How does a nanobody grip a mostly helical surface where greasy and aromatic side chains sit among charged and polar ones? It has to cover the former without leaving the latter short of partners. The target here is a DUF4180 domain-containing protein from an uncultured Porphyromonas species. All structures and outcomes below are computed predictions, untested by experiment.

Target sequence: MKVQTHQVGGRLLAEILSDQVILGTVEDALDLIGNMSYQGFDGVMVYEHNVPPEFFVLRNRLAGEILQKFAQYALSLTLIGDFGPYASPSLRDFIRESNARGQIRFVSTLEEALR

Starting nanobody: QVQLVESGGGLVQAGGSLRLSCAASGNISGIAVMGWYRQTPGSQRELVATIRGFLRGRAGNTNYVDSVKGRFTISGDNAKNTVYLQMSSLKPEDTAVYYCNLQGLPFPKKEEYDYWGQGTQVTVSS

Folding the sequences together gives this model.
Amino acid sequence: MKVQTHQVGGRLLAEILSDQVILGTVEDALDLIGNMSYQGFDGVMVYEHNVPPEFFVLRNRLAGEILQKFAQYALSLTLIGDFGPYASPSLRDFIRESNARGQIRFVSTLEEALR
Amino acid sequence: QVQLVESGGGLVQAGGSLRLSCAASGNISGIAVMGWYRQTPGSQRELVATIRGFLRGRAGNTNYVDSVKGRFTISGDNAKNTVYLQMSSLKPEDTAVYYCNLQGLPFPKKEEYDYWGQGTQVTVSS
Repeated sequence: MKVQTHQVGGRLLAEILSDQVILGTVEDALDLIGNMSYQGFDGVMVYEHNVPPEFFVLRNRLAGEILQKFAQYALSLTLIGDFGPYASPSLRDFIRESNARGQIRFVSTLEEALR
Repeated sequence: QVQLVESGGGLVQAGGSLRLSCAASGNISGIAVMGWYRQTPGSQRELVATIRGFLRGRAGNTNYVDSVKGRFTISGDNAKNTVYLQMSSLKPEDTAVYYCNLQGLPFPKKEEYDYWGQGTQVTVSS
């Protein structure tokens, strides 16, 4: 798994460079959190294709369980992609609330993730 | 096999200050998040503050529940494997048993572990 390091405002952020699903299960999330935290990262940025489509179906609880682990170990997570295809009122509200809190962000470009 | 020992609780008047300490001993491996939780009778333990990263010689990333932001400060002394909670501007609603917690995710092992101290009473009188 390739990782690009970014330093933003005193924070060290890991950009995951992979064509694969990286966060498919809670176990995948723990592996990523353990590895990135061990290397000293404060946050992780993944692309939309690094999560399964089920991530965006809120009723299946996958997203909630994964995101709860990032919060538990105080590692930020940013998803970079186009979330319009998943649009539902509940998902749009969830994204807006999540972006306002800042621990878990949904953004459209790497430039936005680095702000 | 990690042991956590809290100290520093007690009785204090509203507006006063206390400093809680939690010393960790034993084998701590991987990523550890230490923190303080508090509990009143009949309620679940609630998060107060966490600190991540200080056990690996870093300054640590901190997080606070909204009700204590600006009043409480969590910090760590990596050389003593100890975290502190500096509590200022104390209010009667801060009265609780405060518990130290260590949550760990060993690397490369992935089985989480979770240790708690015995608790220390903080009582804030009006």

Numbering runs sequentially along each chain and follows no antibody scheme.

The starting design has no reliable modelled pose, so its contacts are unknown. Would it bind better or worse after R56N in CDR2 and P106S in CDR3? Better, by prediction, and this variant becomes the running best. Neither new residue keeps steady contact with the target, so contacts don't explain the gain, though loop shape or charge might.

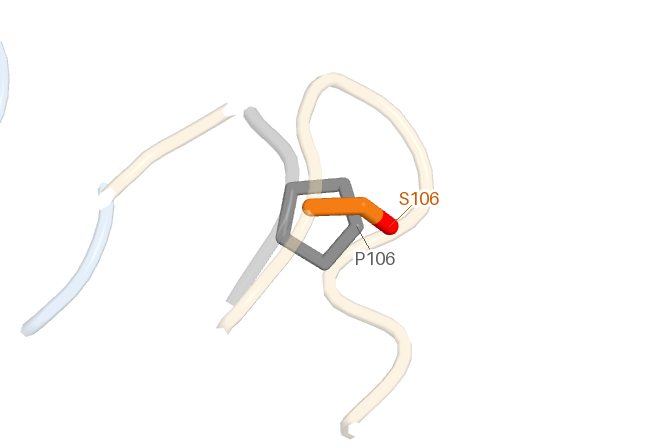
The P106S site, with the old side chain gray and the new one orange; target residues, blue in close-ups, are too distant to appear here. Here and below, any dashes link polar atoms that lie close in one sampled model; the discussion ignores those that don't recur across predictions.

The binder's R52 in CDR2 rests against target A74 and hydrogen-bonds to its backbone. In CDR3, L105 lies against target L30 and Y73, while K110 touches target D31 and hydrogen-bonds to N35. Is the R52L, L105E, K110N variant a weaker or stronger partner? Far weaker, the prediction suggests, and no credible pose remains. Placing a charge against a greasy patch is one plausible cause, but any of the swaps could contribute.

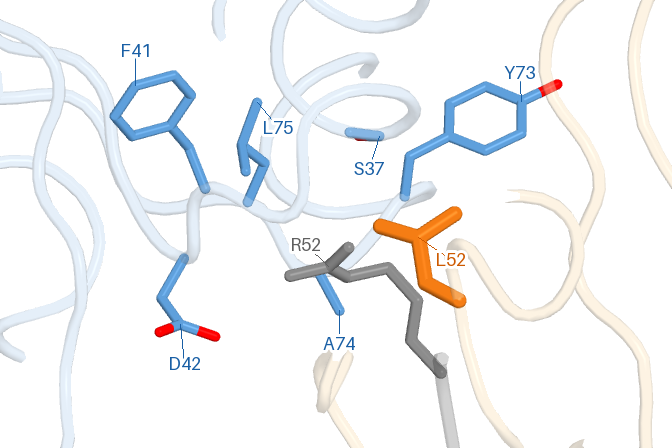
R52L, shown with target S37, Y73, A74 and L75.

In CDR3, F107 covers target G34 and Y38. Binder E112 touches target L30 and Y73, forms a salt bridge with K69 and hydrogen-bonds to Q72 and Y73. Does the F107L, E112L variant still hold on as well as before? No, it is predicted to hold on far less well, with no dependable pose. Leucine offers neither a flat ring nor a charge, and either loss could matter.

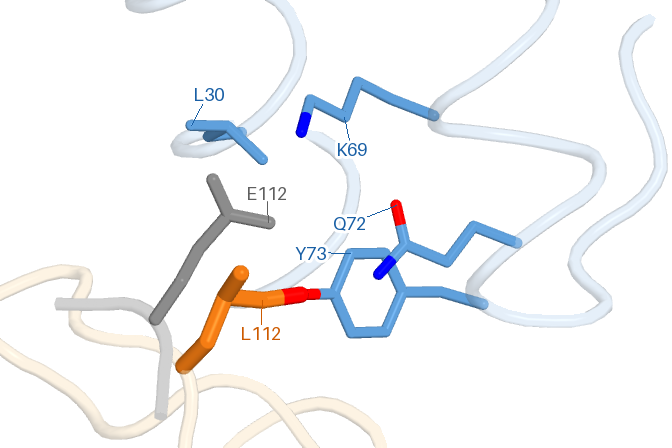
E112L, shown with target L30, K69, Q72 and Y73.

Could you say whether the binder attaches better after E112Y alone, which replaces that same partner of target K69, Q72 and Y73? No, it is expected to attach far less well, and its placement becomes uncertain. Tyrosine can still hydrogen-bond, so this single swap suggests that the site needs glutamate's negative charge, its slimmer shape, or both.

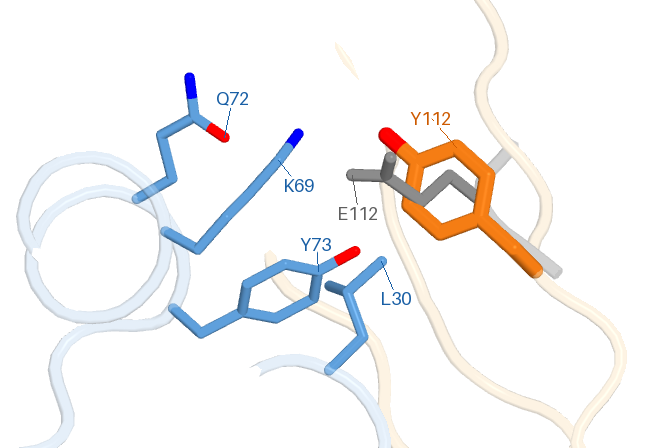
E112Y, shown with target L30, K69, Q72 and Y73.

In CDR2, R52 contacts target A74, while binder N56 has no steady partner. Would the binder bind better or worse after R52K and N56Y? Better, as computed, and both swaps join the running best. K52 hydrogen-bonds to target S37 and to the backbones of Y73 and A74, nestling against the latter two, while Y56 only grazes S37. The lysine's richer bonding is a likely reason, although the two swaps are not separated.

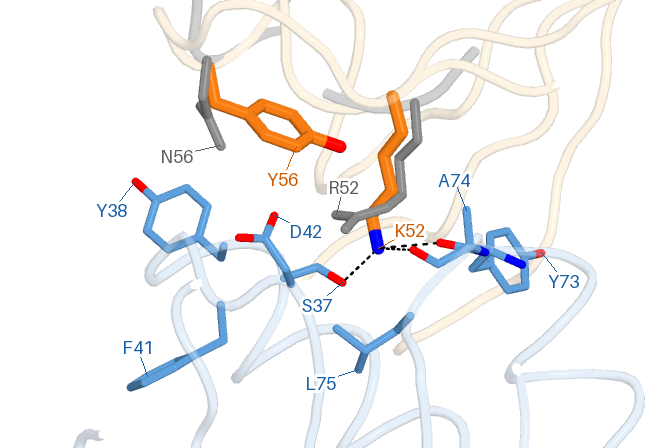
R52K and N56Y, shown with target S37, Y38, Y73 and A74.

The binder's V33 in CDR1 sits against target Y73. Is the V33T variant a weaker or stronger partner? Much weaker, it appears from the model, which finds no convincing pose. Threonine is nearly valine's shape but trades a methyl for a hydroxyl, so this spot beside the target's ring probably needs to stay nonpolar.

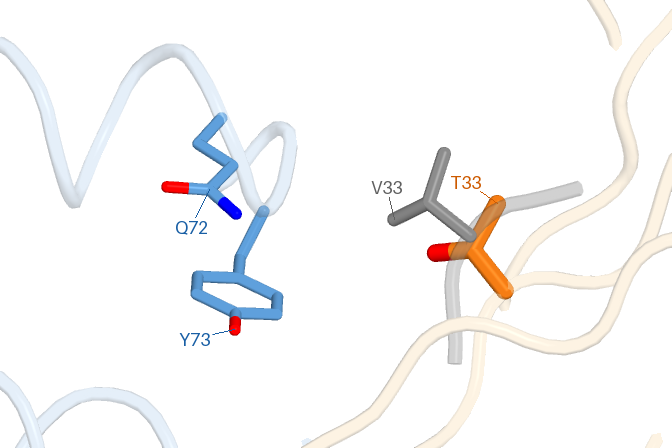
V33T, shown with target Q72 and Y73.

In CDR3, the backbone of G104 hydrogen-bonds to target Y73, L105 meets target L30 and Y73, and F107 covers target G34 and Y38. Does the G104Y, L105P, F107P variant hold on as well as before? No, its predicted hold is far poorer, and no clear pose emerges. The prolines remove large hydrophobic side chains and restrict the backbone, and the tyrosine may crowd the loop.

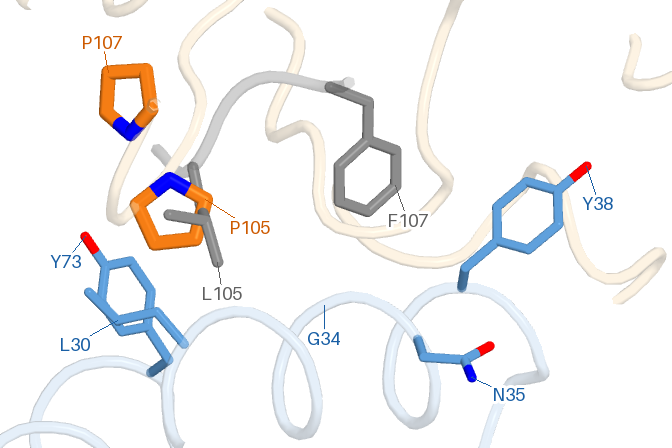
L105P and F107P, shown with target L30, G34, N35, Y38 and Y73.

The binder's R58 in CDR2 touches target G40, hydrogen-bonds to its backbone and forms a salt bridge with D42. Could you say whether attachment improves after R58Y together with F107Y, which alters the ring over target G34 and Y38? No, it is predicted to be about as before, so the running best stands. Y107 keeps those contacts and adds a hydrogen bond to target N35, while Y58 has no steady partner. Elsewhere, binder F54 meets target Y38 and L105 reaches target I33, but E112 fits less closely against K69. Gains and losses may cancel.

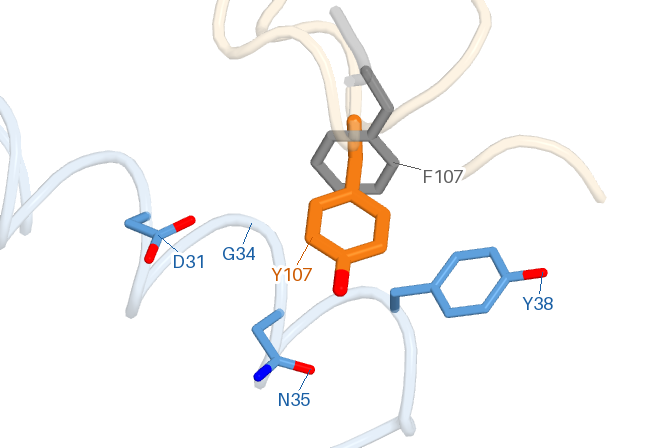
F107Y, shown with target D31, G34, N35 and Y38.

In CDR3, K110 now forms a salt bridge with target D31, as E112 does with target K69. Would the binder bind better or worse after K110R and E112F? Far worse, in the prediction, with no trustworthy pose. Arginine keeps its position's charge, so suspicion falls on losing the glutamate, as with E112Y.

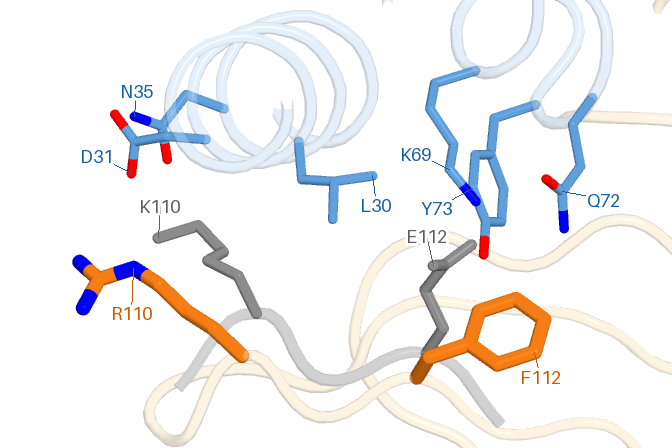
E112F and K110R laid onto the earlier design's pose, with target L30, D31, K69, Q72 and Y73.

Binder G104 bonds to target Y73 through its backbone. Is the G104V variant a weaker or stronger partner? Stronger, as modelled, and it becomes the running best. V104 loses that hydrogen bond and only brushes Y73. However, binder V33 gains contact with target A74 and K110 adds a salt bridge with target E27, while R58 loses its bridge to target D42. The benefit may come from the loops settling differently.

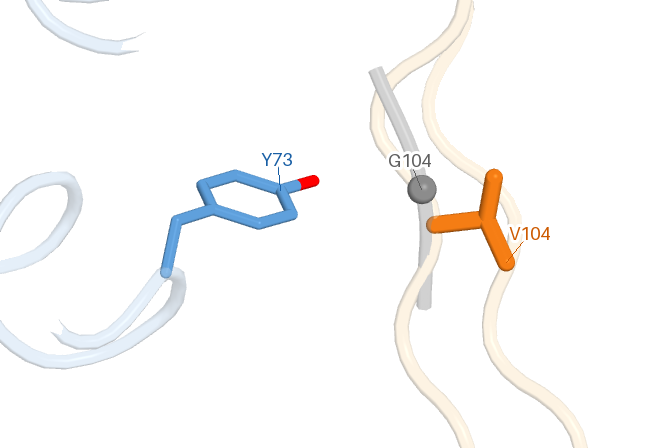
G104V, shown with target Y73.

Binder R58 now hydrogen-bonds to the backbone of target S37, and L105 still lies against target L30 and Y73. Does the R58M, L105F variant hold on as well as before? No, it is expected to hold on less well. M58 makes no lasting contact, although F105 additionally reaches target I33 and F107 reaches target N35. The lost hydrogen bond or an awkward fit of the larger ring may outweigh the added contact.

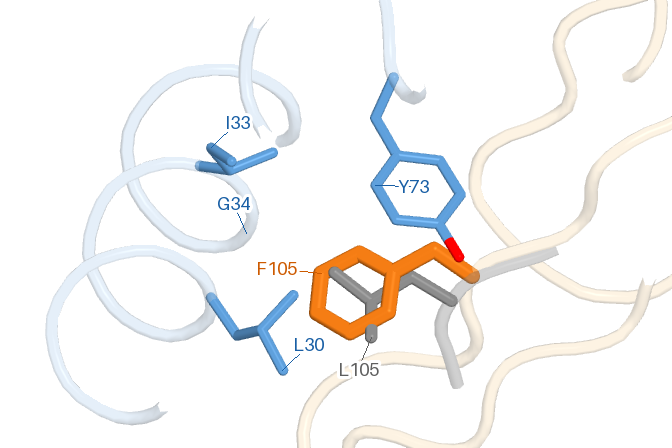
L105F, shown with target L30, I33, G34 and Y73.

The binder's G30 in CDR1 skims target Y38, and V104 skims target Y73. Binder K110 touches target L30 and forms salt bridges with E27 and D31. Could you say whether the binder attaches better after G30F, V104G and K110L? Yes, it is predicted to attach better, and all three swaps enter the running best. F30 has no steady contact, G104 regains its backbone bond to Y73, and L110 lies against target L30 and D31. Binder L105 and F107 also pick up target I33 and N35, respectively. Snugger CDR3 packing may repay the lost salt bridges, but no single swap can take the credit.

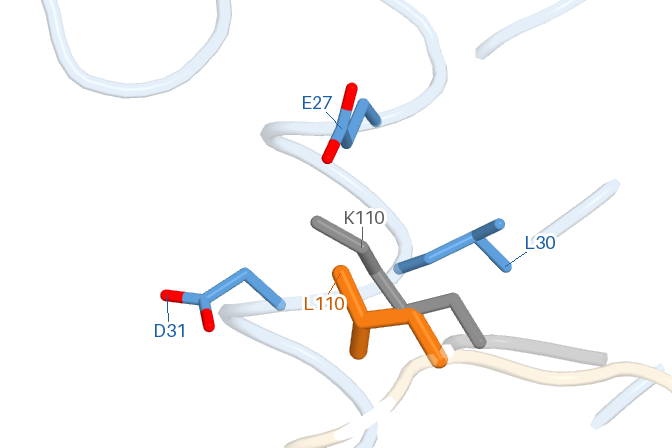
K110L, shown with target E27, L30 and D31.

Binder S29 in CDR1 has no steady partner, and G104 again bonds to target Y73. Would the binder bind better or worse after S29T and G104Y? Far worse, by computation, and it can no longer be placed with confidence. Since valine is accepted at 104, the likelier trouble is tyrosine's bulk rather than the loss of glycine, though S29T could contribute.

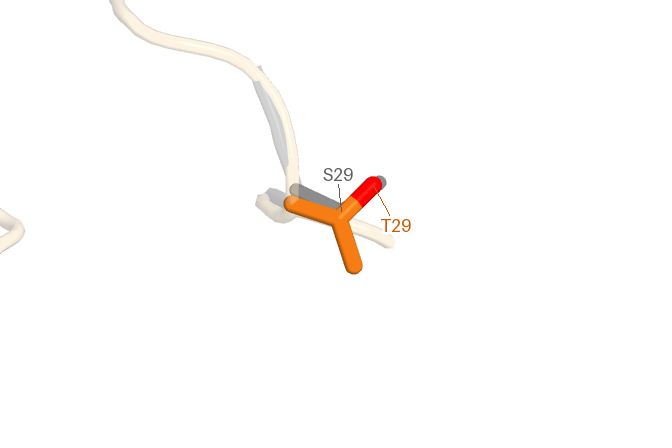
S29T laid onto the earlier design's pose, with no target residue near enough to draw.

Binder K52 bonds to target S37 and the backbones of Y73 and A74, while L105 rests on target L30, I33 and Y73. Is the K52R, L105F variant a weaker or stronger partner? Far weaker, the model indicates. R52 still touches A74 but trades those hydrogen bonds for one to the backbone of target A71. F105 adds target G34 and L110 adds target E27, yet binder I31 and E112 lose their packing against target S37 and Y73, respectively. Arginine at 52 allows a pose in earlier designs, so the two larger side chains may jointly disturb the fit.

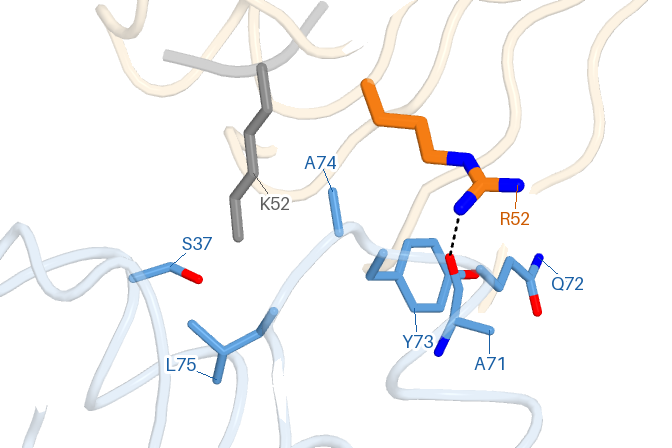
K52R, shown with target S37, A71, Y73 and A74.

The binder's F107 spreads over target G34, N35 and Y38. Does the F107D variant hold on as well as before? No, it is predicted to hold on far less well, with no settled pose. Glycine leaves an open patch on the helix that a ring can cover, whereas a short, charged aspartate probably covers little and is costly to bury.

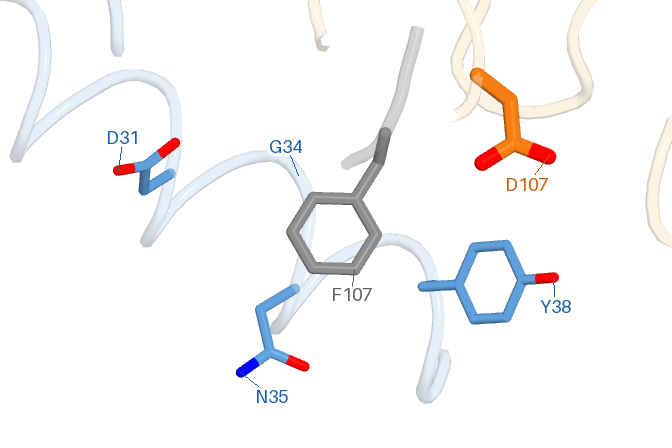
F107D, shown with target D31, G34, N35 and Y38.

The best design overall is the one produced by G30F, V104G and K110L. It differs from the start by G30F, R52K, R56Y, P106S and K110L, has a confidently modelled interface, and is predicted to bind far better.

Final sequence: QVQLVESGGGLVQAGGSLRLSCAASGNISFIAVMGWYRQTPGSQRELVATIKGFLYGRAGNTNYVDSVKGRFTISGDNAKNTVYLQMSSLKPEDTAVYYCNLQGLSFPKLEEYDYWGQGTQVTVSS

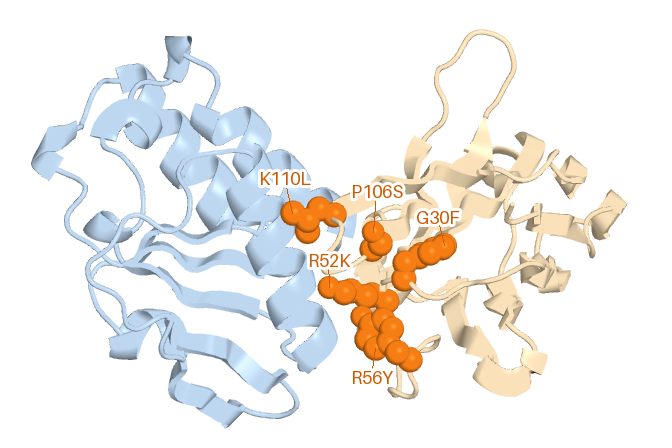
The whole final complex, with the target pale blue, the binder pale orange and the side chains that differ from the start as orange spheres.

The predictions favor a binder that surrounds target Y73 and covers the helix from L30 to Y38, chiefly with CDR3. Single swaps give the clearest support to three binder residues: nonpolar V33 against Y73, E112 paired with target K69 and Y73, and an aromatic ring at 107 over target G34 and Y38, where tyrosine also seems acceptable. Combined swaps more tentatively favor lysine at 52 for bonding to the target's backbone, and leucine at 105 and 110 beside target L30. Binder I31, R58 and Q103 complete the modelled interface, contacting target G34 and S37, G40, and Q72, respectively. Position 104 suits glycine or valine. The predictions argue against a polar group at 33, an acid at 107 and a hydrophobic or aromatic replacement for E112, and, less certainly, against tyrosine at 104, prolines at 105 and 107, and a charge or larger ring at 105.